# Fitting an antibody to a polar, uneven site on C2CD3

This site on human C2 domain-containing protein 3 (C2CD3) mixes nonpolar side chains with glutamates, lysines and glutamines, spread over strands and neighboring loops. A binder must cover the nonpolar surface while compensating polar groups for the water it displaces.

Target sequence: SSGLLDVGLRYRRSPRTAEGVLAARTVSISVQIIRACGLQAAAKALAEREPALQFSATVGVNASVTTHLSFLPQGEQRRTHPVACSFCPEFSHHVEFTCNLVTQHCSGEACFLAELLEFAEVIFAVYHENTKSASDIISIESCKEYLLGVVKVPTKELLIKRSGITGWY

Starting antibody Fv: VH: QVQLVQPGAEVKKPGTSVKLSCKASGYTFTDYYMHWVRQAPGQGLEWIGYINPSGGYTNYNQKFKGRATLTVDKSTSTAYMELSSLRSEDTAVYYCARVPYGYYLFGAFDIWGQGTLLTVSS VL: DIVMTQSPDSLAMSLGERVTLNCKASQSVSSYVSWYQQKPGQSPKLLIYGASNRATGVPDRFSGSGSATDFTLTISSVQAEDVADYHCQQYNNWPYTFGQGTKLEIK

This is the structural model for those sequences.
Amino acid sequence: SSGLLDVGLRYRRSPRTAEGVLAARTVSISVQIIRACGLQAAAKALAEREPALQFSATVGVNASVTTHLSFLPQGEQRRTHPVACSFCPEFSHHVEFTCNLVTQHCSGEACFLAELLEFAEVIFAVYHENTKSASDIISIESCKEYLLGVVKVPTKELLIKRSGITGWY
Amino acid sequence: QVQLVQPGAEVKKPGTSVKLSCKASGYTFTDYYMHWVRQAPGQGLEWIGYINPSGGYTNYNQKFKGRATLTVDKSTSTAYMELSSLRSEDTAVYYCARVPYGYYLFGAFDIWGQGTLLTVSS
Amino acid sequence: DIVMTQSPDSLAMSLGERVTLNCKASQSVSSYVSWYQQKPGQSPKLLIYGASNRATGVPDRFSGSGSATDFTLTISSVQAEDVADYHCQQYNNWPYTFGQGTKLEIK
């Protein structure tokens, strides 16, 4: 009832060179944010929650999606461009997270990426971006993000599925 | 409303352990990360770590060197922080604080508990 | 760790004056800075997130600006209830770190 997000996750290990020493020991986690649908209920709830926004729930939302890999810091977040005035936005957006096979927790302890992926999630936050200024006294607030929904996709299946994870969530 | 409720005070001796609680209400507990922050008397704020209540994933500030353990009980919407091998330097107010989702909001603490004063003295 | 350095350490202002508080990061933190108000005996309260976005319920007299390493919190017309410690925080990278705080008093 809150809507769905069509996404894909893939895992690809960086190739090793003949010298072995020059190759980065990294993995690429590819995330595709393809499209969303069914945002009508979220738009209606937003309009009720934020009446001063002057948001019309009948024309759609200016949707964007933030992608966060749960073990990475905030600075590694990614964001789509907004898709205006839609309840079924098409993003066709691709992001790539490059991770070391051996990495460190905030505590400084080394661990294998597979250990992190066992419990990690890719978190998609879908929000409305207000691009219209309503006041000449507070222009910064006109760019405020408004959360529409959150989608969490566990990464543990990447350890098993060679073709990756894809589908509606 | 949205609240994080903590006990007011705890008194402990050096070398022992303490387990501090933080009861959440007024929101869906598993939709927000829970962080812990402390403040020694007359000092600034120091980040301890976080737990994602949904999957139980945790991260810790290296300064606690494995002494802190964060857990949750989803059935009671309660977060816990256990601190072991207590020292007098651990005397501080310990806050739980939640983090909402958002491109600019994720990492900012929008709701704080009232804090638990932990006193560690012989 | 990223060090957040606030200035001044304290200041005393007359009612109605404009106050500017500064926070400098030891390396770029993009716009991932928040500001908190902490009144005596109370827990911190979020004022500003993302360097410049006012949190819900925060009066219009509070504003934030800055990016990369230099950030400011401005109170356009100080009121008596603004007596507090003010903390900046970066959340660009772990560990999250706070400035040492600025104490604001009214003359």

All structures and changes in binding described here come from calculation, not measurement. Antibody residues are labeled HC (heavy chain) or LC (light chain), and unlabeled residues belong to the target. Numbering is sequential along each chain. Each variant is built on and compared with the reference, the best design so far.

## 1. Five edits across both chains

HC Tyr101→Asp, HC Gly102→His, LC Tyr32→His, LC Tyr49→Gln and LC Trp94→Ile together underperform the starting design in silico. Originally, HC Tyr101 lies against Ile123, Val150 and Lys152, LC Tyr32 meets Gln74, and LC Trp94 covers Phe71, Leu72, Pro73 and Cys106. Losing these large rings plausibly matters, but the variant cannot be placed reliably, so its contacts are unknown.

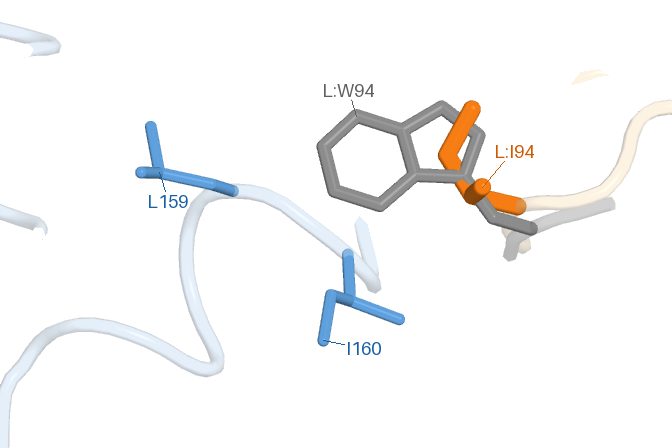
LC Trp94→Ile with the old binder overlaid on the new pose, showing the old side chain in gray, the new in orange, and target Leu159 and Ile160 in blue. These views use one predicted model apiece and draw its polar contacts as dashes; some don't hold up in repeat predictions, and the text doesn't count them.

## 2. Rearranging aromatic rings

Combining HC Tyr50→Gln, LC Trp94→Tyr and LC Tyr96→Trp leaves predicted binding about level, and the reference stands. HC Gln50 lacks the tyrosine's hydrogen bond to the Ser70 backbone. LC Tyr94 gives up Phe71 and Leu72 but hydrogen-bonds to Gln74, which LC Trp96 also touches. These changes may offset one another.

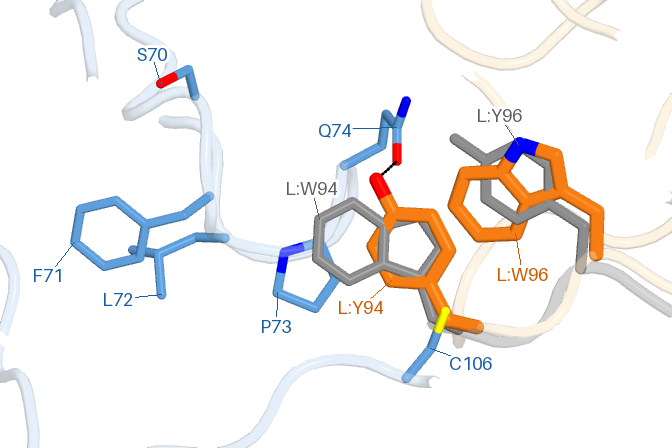
LC Trp94→Tyr and LC Tyr96→Trp with target Ser70 through Gln74 and Cys106.

## 3. CDR-H2, framework and CDR-L3

The calculation favors HC Tyr50→Gln, HC Asn59→Lys, HC Lys65→Gln, LC Asn92→Tyr and LC Asn93→Arg, and all five enter the reference. LC Tyr92 keeps the backbone hydrogen bond to Gly75 and adds packing there, while LC Arg93 only grazes Pro73 and Glu76. None of the new HC side chains holds a steady target contact, so the source of the advantage is unclear.

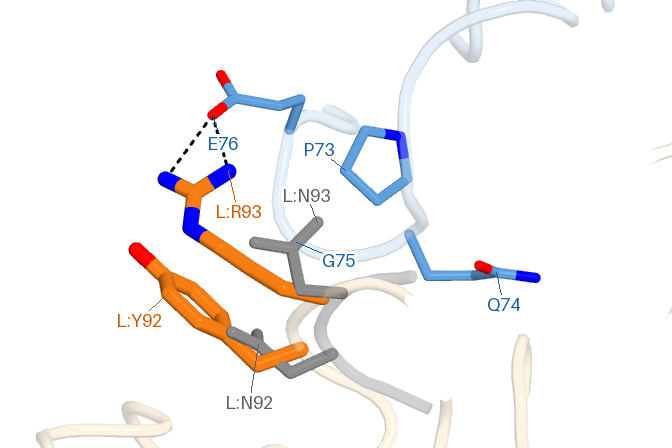
LC Asn92→Tyr and LC Asn93→Arg with target Pro73 through Glu76.

## 4. Methionine in CDR-H3, with two reversions

HC Tyr103→Met, LC Tyr92→Asn and LC Arg93→Asn bring a predicted loss. HC Met103 still reaches Thr66, Gln77 and Arg79, trades Arg78 for Tyr127, and adds a backbone hydrogen bond to Gln74. LC Asn92 gives up the packing against Gly75. This comparison alone cannot separate the two chains' contributions.

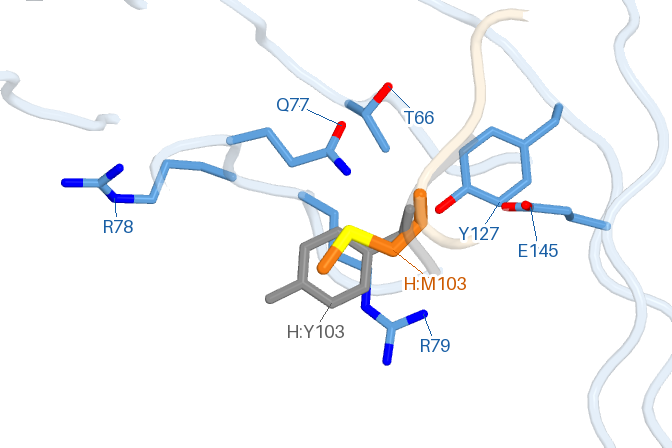
HC Tyr103→Met among target Thr66, Gln77, Arg78, Arg79, Tyr127 and Glu145.

## 5. The two reversions alone

LC Tyr92→Asn and LC Arg93→Asn are predicted to be harmless, though the reference is unchanged. The bond to Gly75 survives, as it uses only backbone atoms, and LC Asn93 rests against Pro73.

This points to methionine as the liability in variant 4, perhaps because a flat ring suits the surface by Arg79 better than a flexible chain. It also suggests that the HC edits, as a group, supply much of variant 3's advantage.

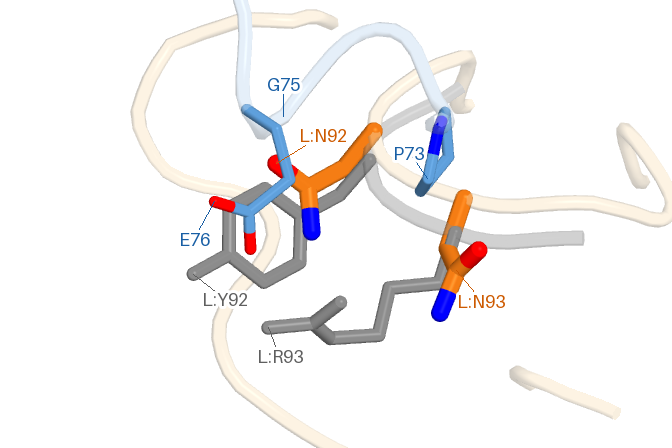
LC Tyr92→Asn and LC Arg93→Asn with target Pro73, Gly75 and Glu76.

## 6. An acid in CDR-L3

LC Tyr91→Asp is disfavored by the calculation. The aspartate contacts Gln74 more closely than the tyrosine does, but the antibody shifts, and HC Tyr103 loses its packing against Gln77, Arg78 and Arg79. A ring that hardly meets the target may still hold neighboring loops in position.

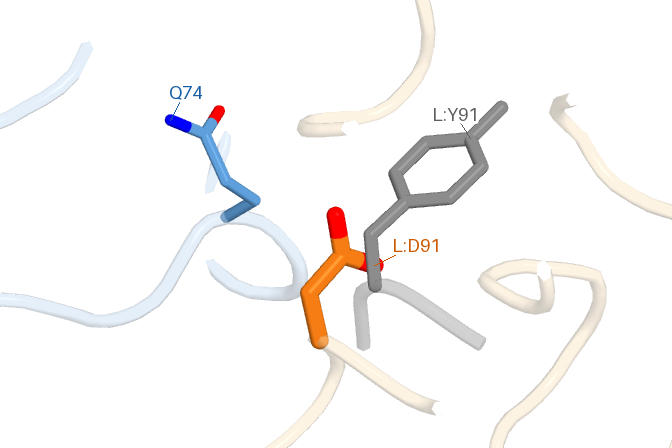
LC Tyr91→Asp beside target Gln74.

## 7. Arginine in CDR-H3, tyrosine in CDR-L2

With HC Tyr104→Arg and LC Asn53→Tyr, the variant outperforms the reference in silico and replaces it. HC Arg104 preserves the backbone hydrogen bond to Glu145 and adds a salt bridge to Glu129, which neutral tyrosine cannot offer. LC Tyr53 settles against Cys143, which the asparagine only brushes. Either edit, or both, could be responsible.

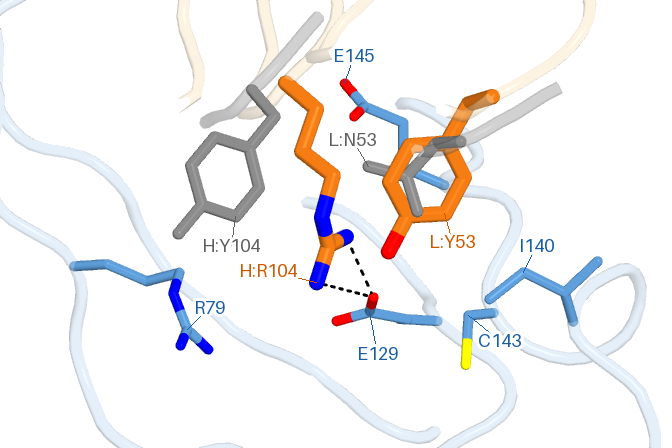
HC Tyr104→Arg and LC Asn53→Tyr with target residues including Glu129, Cys143 and Glu145.

## 8. Changing side-chain size

HC Tyr57→Ser with HC Gly102→Leu produces a large predicted loss. The serine forfeits packing against Ser70 and Phe71. The leucine reaches Tyr146 and Leu147, but the glycine's backbone hydrogen bond to Thr66 disappears, as does the HC Arg104 salt bridge. Added bulk may distort CDR-H3, although the missing ring could also contribute.

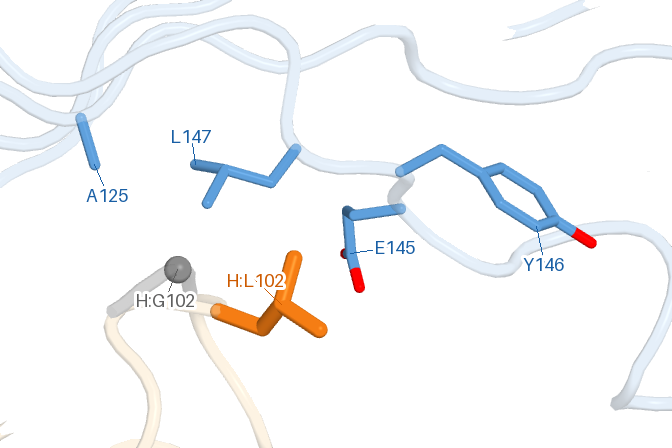
HC Gly102→Leu with target Ala125, Glu145, Tyr146 and Leu147.

## 9. Arginine in CDR-H2, with two reversions

HC Gln50→Arg, LC Tyr53→Asn and LC Arg93→Asn are strongly disfavored by the calculation. In the reference, LC Tyr53 covers Cys143, LC Arg93 now pairs with Glu76, and HC Gln50 has no lasting target partner. The variant has no dependable modeled arrangement, so contacts cannot show which edit does the damage.

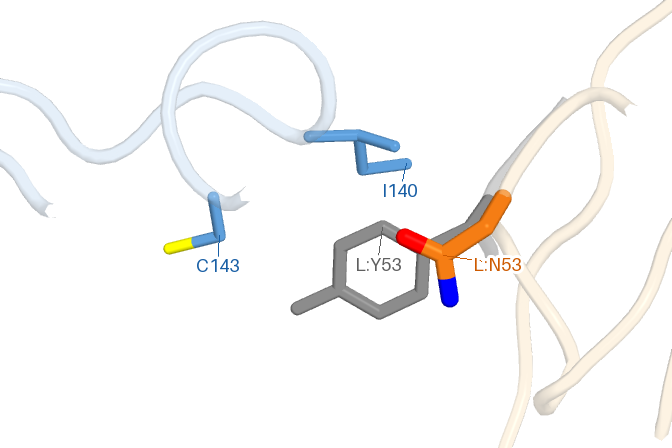
LC Tyr53→Asn with target Ile140 and Cys143.

## 10. A larger ring and two charge changes

HC Tyr57→Trp, LC Thr56→Glu and LC Arg93→Asn yield a slight predicted gain and are carried forward. HC Trp57 keeps contact with Phe71 but no longer packs against Ser70. LC Glu56 turns a hydrogen bond to Lys144 into a salt bridge, at the price of sitting near negatively charged Glu50. LC Asn93 exchanges the Glu76 salt bridge for contact with Pro73. Each edit involves a trade, which may explain the small margin.

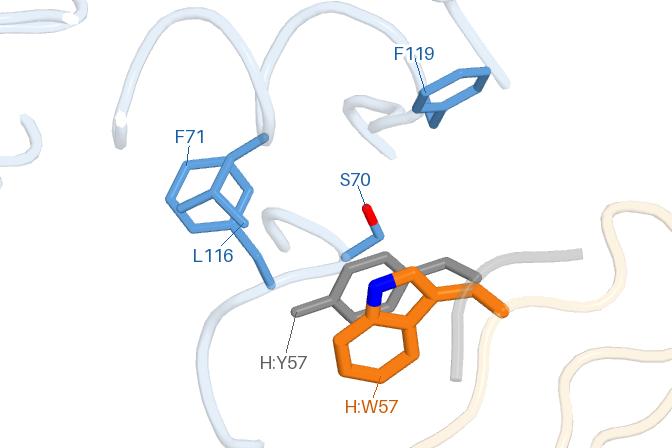
HC Tyr57→Trp with target Ser70, Phe71, Leu116 and Phe119.

## 11. Removing a hydroxyl, with two reversions

HC Trp57→Tyr, HC Tyr103→Phe and LC Glu56→Thr roughly match the reference in silico and are not adopted. HC Phe103 loses the hydrogen bond to Arg79 but retains its backbone bonds and its packing against Thr66, Arg79 and Tyr127. HC Tyr57 regains Ser70, while LC Thr56 sheds both the attraction to Lys144 and the repulsion from Glu50.

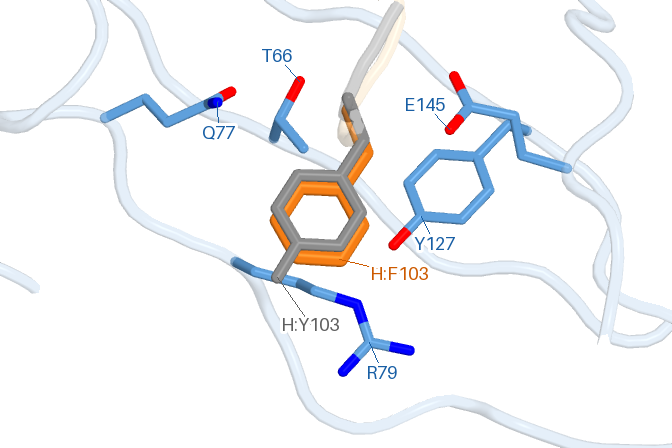
HC Tyr103→Phe among target Thr66, Gln77, Arg79, Tyr127 and Glu145.

## 12. Removing the hydroxyl, with one reversion

The calculation is indifferent to HC Tyr103→Phe with LC Glu56→Thr, so the reference stays. Phenylalanine again preserves the ring's packing, and LC Thr56 hydrogen-bonds to Lys144 in place of the salt bridge. Read alongside variant 11, this suggests that the hydroxyl is dispensable and that tyrosine and tryptophan serve similarly at HC position 57.

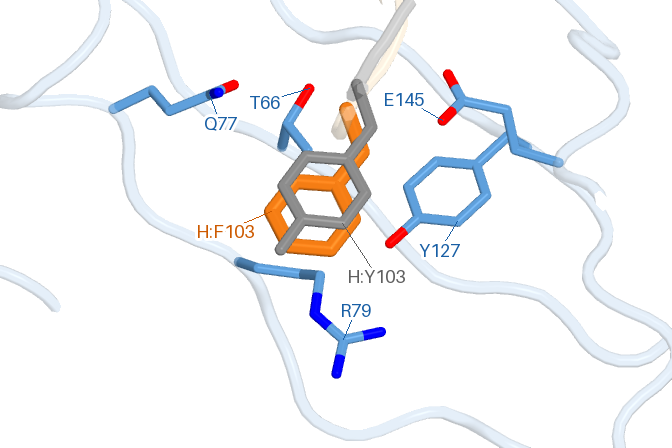
HC Tyr103→Phe in this variant, with target residues including Thr66, Arg79 and Tyr127.

## 13. Threonine in CDR-L3

LC Trp94→Thr is predicted to be harmful. Tryptophan spans Phe71, Leu72 and Pro73, whereas threonine merely skims Gln74. This edit comes alone, so the result belongs to it, and uncovering that nonpolar patch is the likely cause. New hydrogen bonds elsewhere do not make up the difference.

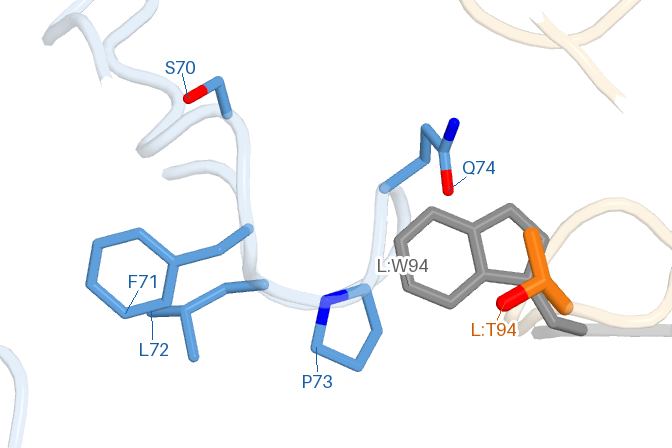
LC Trp94→Thr with target Ser70 through Gln74.

## 14. Tryptophan in CDR-H1, with one reversion

HC Tyr33→Trp plus LC Glu56→Thr underperforms in silico. HC Tyr33 lightly touches His68 and Ile123, while the tryptophan presses against Ser70. The salt bridges to Lys144 and Glu129 vanish, along with hydrogen bonds from HC Ser54 and HC Tyr101 to Lys152. Since variants 11 and 12 tolerate LC Thr56, the bulkier ring is the likelier cause, though it is not tested alone.

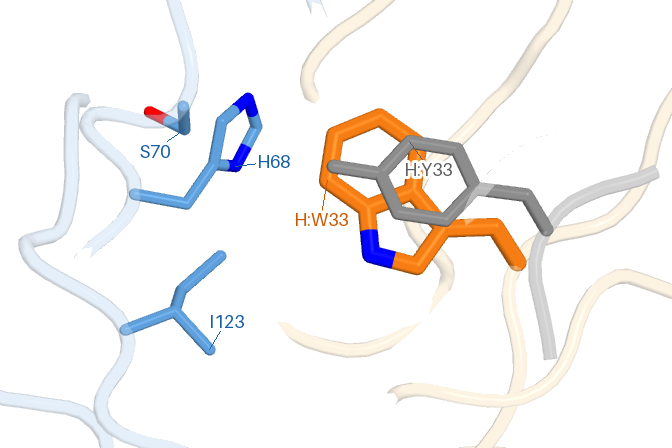
HC Tyr33→Trp with target His68, Ser70 and Ile123.

## The resulting design

Variant 10 is the best overall, far outperforming the start in silico, with a confidently predicted interface. It differs from the start by HC Gln50, HC Trp57, HC Lys59, HC Gln65, HC Arg104, LC Tyr53, LC Glu56 and LC Tyr92.

Final sequence: VH: QVQLVQPGAEVKKPGTSVKLSCKASGYTFTDYYMHWVRQAPGQGLEWIGQINPSGGWTKYNQKFQGRATLTVDKSTSTAYMELSSLRSEDTAVYYCARVPYGYRLFGAFDIWGQGTLLTVSS VL: DIVMTQSPDSLAMSLGERVTLNCKASQSVSSYVSWYQQKPGQSPKLLIYGASYRAEGVPDRFSGSGSATDFTLTISSVQAEDVADYHCQQYYNWPYTFGQGTKLEIK

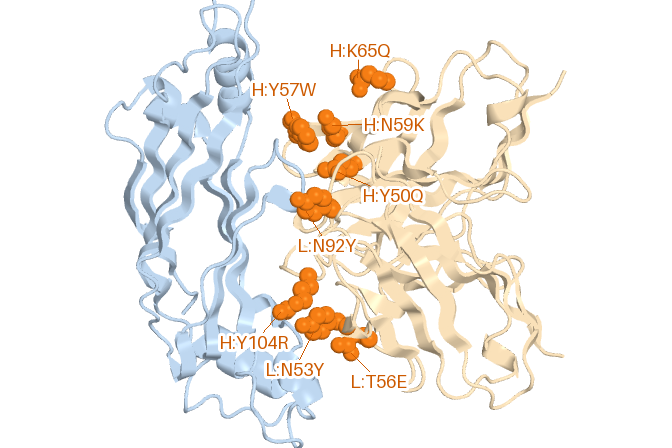
The whole final complex, with the target pale blue, the binder pale orange, and side chains that differ from the start as orange spheres.

## What this target wants

The predictions favor aromatic cover at several places: LC Trp94 over Phe71 through Pro73, HC Tyr101 over Ile123 and Val150, tyrosine or phenylalanine at HC position 103 beside Arg79, and tyrosine or tryptophan at HC position 57 against Phe71. HC Phe106, never edited, covers His68 and Gln74.

Around these rings, the favored designs make backbone hydrogen bonds to Gly75, Gln77 and Glu145. They also offer positively charged HC Arg104 to Glu129 and aromatic LC Tyr53 to Cys143, edits predicted to be helpful as a pair. The salt bridge to Lys144 appears optional, perhaps because Glu50 lies nearby.

The calculations argue against threonine at LC position 94, aspartate at LC position 91 and methionine at HC position 103. Less certainly, because other edits accompany them, they discourage replacing HC Gly102, enlarging HC Tyr33 or placing arginine at HC position 50. A new contact appears most useful when it leaves the CDR-H3 loop's hold on the target intact.